Q: The site on this dihydrofolate reductase mixes greasy side chains with charged residues and exposed loop backbone. How can an antibody cover the first without leaving the polar groups short of partners?
The target is: MIDRQTNIRLAIVVAMARNYVIGKDDGLPWQLPDDLKWFRQVTMGKPIIMGRVTFDSIGKALPGRDNIVISRNNDFQEGNVTVAGDMEDAIAIAEAFAIARDVNEIAIIGGAQIYAEALPNVSRLYLTEIDADIEGDTFFPTFSMDEWDRSVAQEITSDDRNQYAARMLTLDRKA
The starting Fv is: VH: EVQLVESGGGLVQPGGSLRLSCAASGFFVLAYIMSWVRQAPGKGLEWVSLITIYADSDYADSVKGRFIISRDNSKNTLYLQMNSLRAEDTAVYYCARQRGMSSIRVWGQGTTVTVSS VL: DIQLTQSPSFLSASVGDRVTITCRASQGIDSYRAWYQQKPGKAPKLLIYGASKLQSGVPSRFSGSGSGTEFKLTISSLQPEDFATYYCQQSSGSSGITFGQGTRLEIK

A: It has to match shape and hydrogen bonding together. Every structure and outcome here is computed, not measured. HC and LC mark the antibody's heavy and light chains, each numbered sequentially, and residues without a chain label are the target's. The reference is the best design so far, initially the starting Fv.

Q: Would the first trial, HC A31M/LC Y32W, be predicted to mature affinity?

A: No, predicted affinity erodes sharply. HC A31 packs on L28 and pairs with it backbone to backbone. Methionine reaches W30 and Q31 but loses that hydrogen bond. LC W32 keeps the tyrosine's contacts with D56 but leaves R52, and the HC R97 salt bridge to D25 disappears. Added bulk may disturb the fit, though either mutation could be responsible.

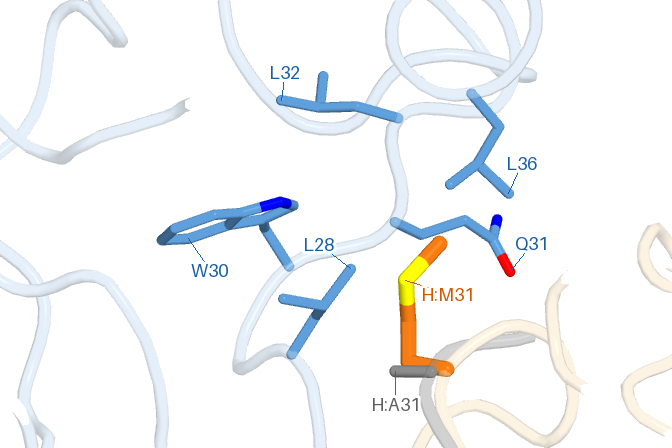
HC A31M near target L28, W30 and Q31, with the old side chain gray, the new one orange and target residues blue. Only one of the repeated predictions is pictured each time, with dashes for its possible hydrogen bonds; only those that persist from model to model count as bonds in the text.

Q: Is modelled binding stronger or weaker with HC F28N?

A: Much weaker. The phenylalanine in CDR-H1 lies against Q31 and Q163, and with asparagine the complex has no reliable placement. Glutamines are polar, but their flat amides and methylene groups can pack on a ring, which a small amide probably cannot replace.

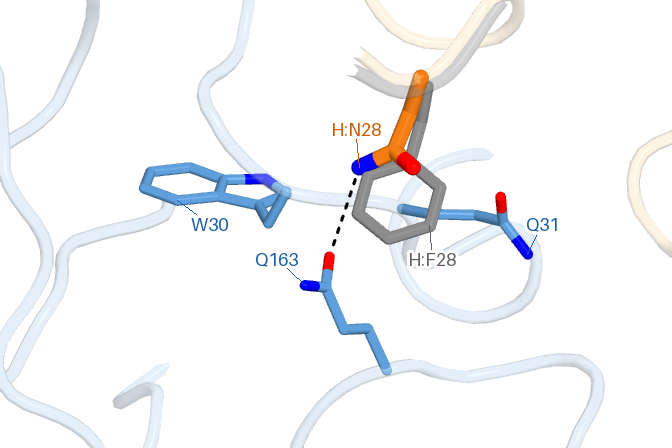
HC F28N beside target W30, Q31 and Q163.

Q: Is HC T52V expected to bind more tightly than the reference?

A: No, about as tightly. This CDR-H2 threonine rests on K60, and the similarly shaped valine also touches I58 and G59. The hydroxyl seems dispensable, and the extra contact brings no clear gain.

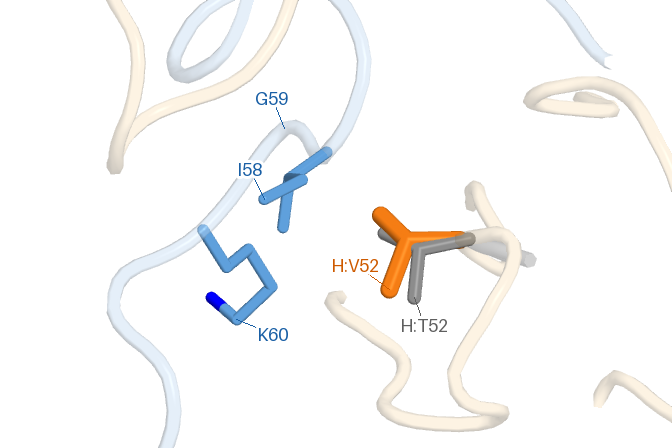
HC T52V with target I58, G59 and K60.

Q: Would HC S57Y count as affinity-maturing?

A: No, predicted affinity stays flat. The serine's backbone hydrogen-bonds to K60, whereas tyrosine only grazes that residue. Either the bond contributes little or something offsets its loss.

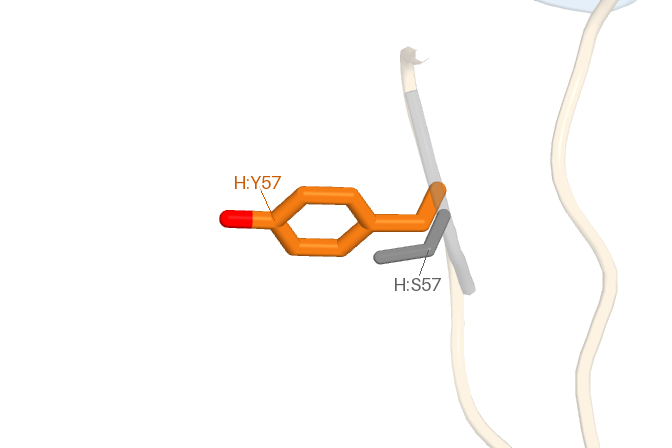
HC S57Y, with no target residue close enough to be drawn.

Q: Stronger or weaker for HC Y32F?

A: Neither; the prediction is about equal. The CDR-H1 ring still packs on D25 and G27, but without its hydroxyl it cannot bond to the K24 backbone. Elsewhere, LC S92 gains a hydrogen bond to E78. The hydroxyl appears to be optional.

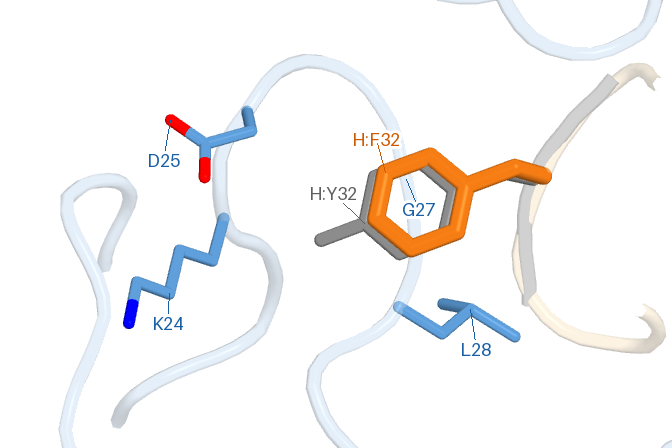
HC Y32F beside target K24, D25 and G27.

Q: Does HC A31T bind more tightly than the reference?

A: No, less tightly in the model. Threonine keeps alanine's packing and backbone pairing with L28 and adds a hydrogen bond to that residue's backbone, so the contacts do not explain the decline. With the methionine variant in mind, one possibility is that this close approach leaves little room beyond a methyl group.

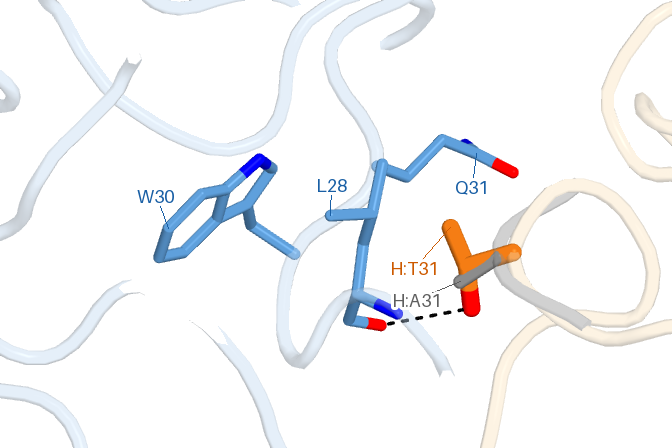
HC A31T near target L28, W30 and Q31.

Q: Would HC F28L mature affinity?

A: No, computed affinity falls steeply. The phenylalanine's packing on Q31 and Q163 gives way to a complex that cannot be placed with confidence. Leucine is hydrophobic too, so this trial and the asparagine together suggest that the ring's breadth and flatness matter.

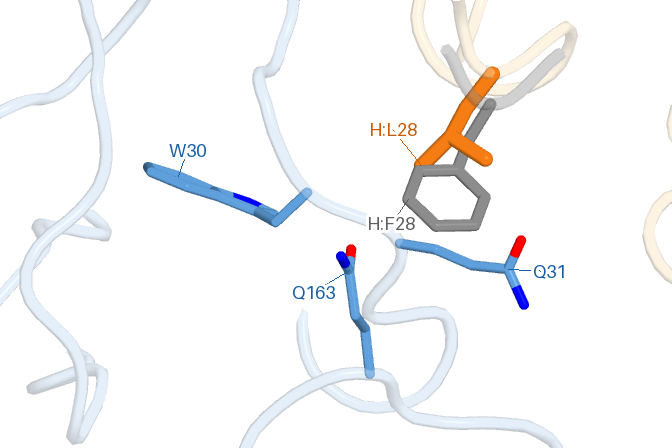
HC F28L beside target W30, Q31 and Q163.

Q: Which word fits HC L30W, stronger or weaker?

A: Weaker, by a wide predicted margin. This CDR-H1 leucine nestles against Q31, P33 and L36, while tryptophan yields no trustworthy arrangement. The rigid indole is probably too large for the space.

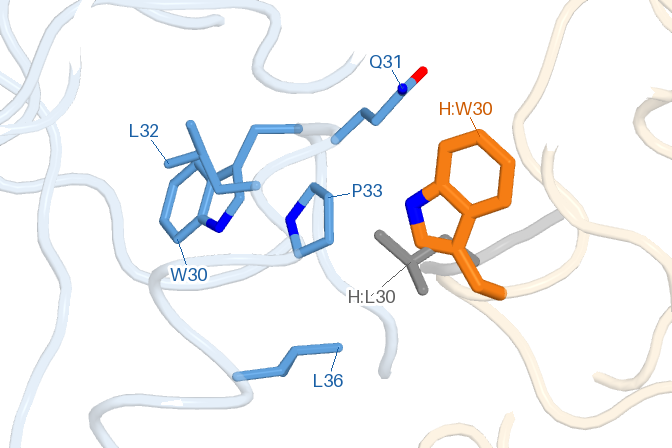
HC L30W among target Q31, P33 and L36.

Q: Does HC Y32N/LC S94T hold the target more tightly than the reference?

A: No, less tightly, by prediction. Asparagine gives up the tyrosine's contacts with K24, D25 and G27 and finds no lasting replacement. HC R97 loses its salt bridge to D25, although HC R105 picks up that residue's backbone. In CDR-L3, threonine retains serine's hydrogen bonds to E78 and adds packing. The vacated HC contact is the likelier cause, but the trial does not separate the two.

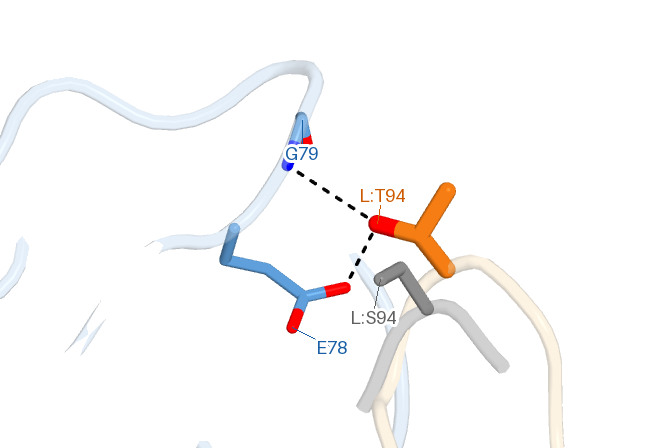
LC S94T next to target E78 and G79.

Q: Would HC F28L/R99H be an affinity-maturing change?

A: No, it greatly erodes predicted affinity. In the reference, HC F28 packs on Q31 and Q163, and HC R99 in CDR-H3 on D26. The variant has no dependable model. HC F28L alone has the same effect, so little can be learned about the histidine.

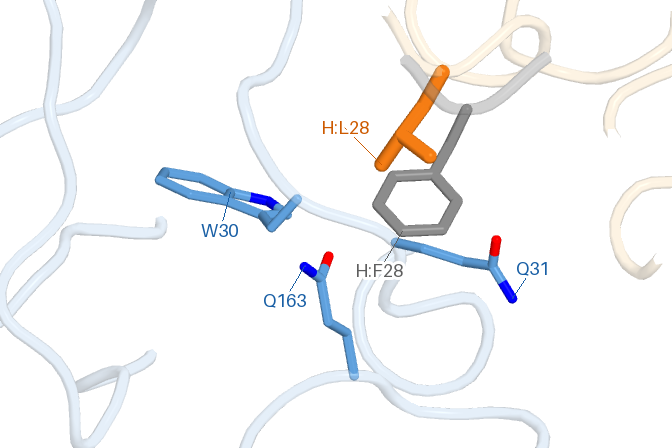
HC F28L with target W30, Q31 and Q163.

Q: Is HC L30I/Y32M stronger or weaker?

A: Neither; modelled binding is about level. Isoleucine covers Q31, P33 and L36 as leucine does. Methionine keeps only the G27 contact of the tyrosine, and the HC R97 salt bridge to D25 goes. In this combination, neither the ring at HC 32 nor that salt bridge seems essential.

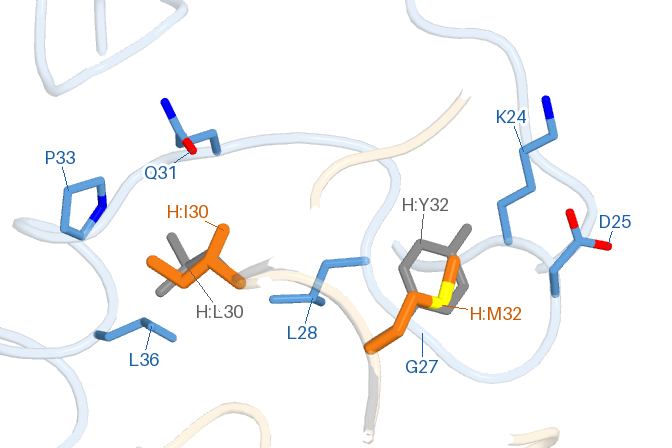
HC L30I/Y32M near target G27, Q31, P33 and L36.

Q: Does HC L30Y/LC G93S bind more tightly than the reference?

A: No, it is expected to bind less tightly. Tyrosine keeps leucine's partners and adds packing and a hydrogen bond to the L32 backbone. LC S93 bonds to E78 through its side chain, where glycine uses its backbone. Meanwhile HC M101 stops packing on D56, LC D30 loses its salt bridge to R52, and LC S94 loses its backbone bond to E78. These scattered losses suggest the antibody shifts, though either mutation might cause that.

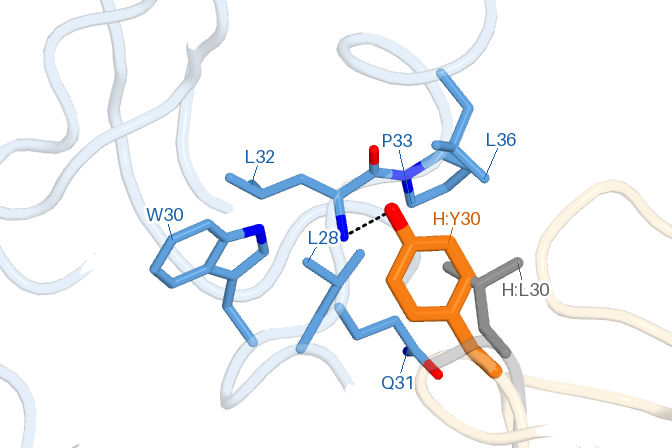
HC L30Y among target Q31, L32, P33 and L36.

Q: Would HC I33L mature affinity?

A: Yes, predicted affinity improves, and this becomes the reference. The CDR-H1 isoleucine only brushes D56, S57, I58 and G59, and leucine just the last three. The gains lie elsewhere: HC Y32 packs on D26, HC I53 on L28 and HC D56 on P63, while the HC R97 salt bridge to D25 is lost. Moving the side chain's branch away from the backbone may let the neighboring loops settle closer.

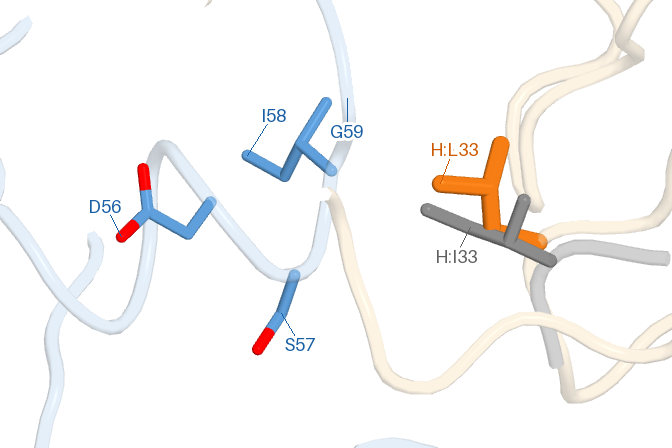
HC I33L beside target D56, S57, I58 and G59.

Q: With HC I33L in place, is HC Y32R/LC I29N stronger or weaker?

A: Stronger in the prediction, so both mutations are kept. Arginine retains the G27 contact, leaves D25 and D26, and trades the tyrosine's hydrogen bond to the K24 backbone for one to the L28 backbone. Despite the nearby acids, it forms no salt bridge. In CDR-L1, asparagine lightly touches R52 and E78, where isoleucine has no persistent contact. HC D58 gains a salt bridge to K60, while HC R99 loses one to D26 and LC S94 loses its backbone bond to E78. Neither mutation can be credited alone.

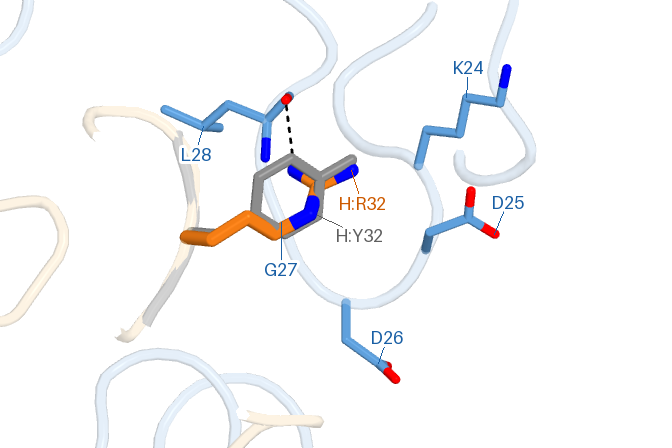
HC Y32R beside target D25, D26, G27 and L28.

Q: Which design comes out best overall?

A: The one carrying HC Y32R/I33L and LC I29N, which has a confidently modelled interface and is predicted to bind better than the start.
Its sequence is: VH: EVQLVESGGGLVQPGGSLRLSCAASGFFVLARLMSWVRQAPGKGLEWVSLITIYADSDYADSVKGRFIISRDNSKNTLYLQMNSLRAEDTAVYYCARQRGMSSIRVWGQGTTVTVSS VL: DIQLTQSPSFLSASVGDRVTITCRASQGNDSYRAWYQQKPGKAPKLLIYGASKLQSGVPSRFSGSGSGTEFKLTISSLQPEDFATYYCQQSSGSSGITFGQGTRLEIK

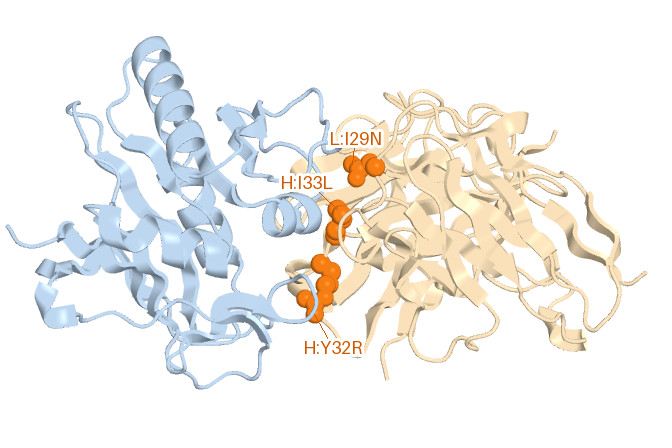
The final complex, with the target pale blue, the binder pale orange and side chains that differ from the start as orange spheres.

Q: What does this target want from a binder?

A: The predictions favor a closely fitted CDR-H1: phenylalanine at HC 28 against Q31 and Q163, a medium aliphatic residue at HC 30 against P33 and L36, alanine at HC 31 pairing with the L28 backbone, and leucine at HC 33. HC 32 accepts several large side chains that reach G27, with arginine favored alongside LC N29. HC 52 and HC 57 tolerate the changes tried.

The final model also sets HC Y54 against L36, F39, I58 and L62, and HC M101 against F55, D56 and G59, though neither position is varied. HC D58 pairs with K60, LC Y32 bonds to R52 and D56, and the LC G93 backbone meets E78.

The predictions argue against removing the ring at HC 28, putting a bulky aromatic at HC 30 or enlarging HC 31. An added hydrogen bond is no guarantee of better predicted binding, and the salt bridge to D25 appears expendable.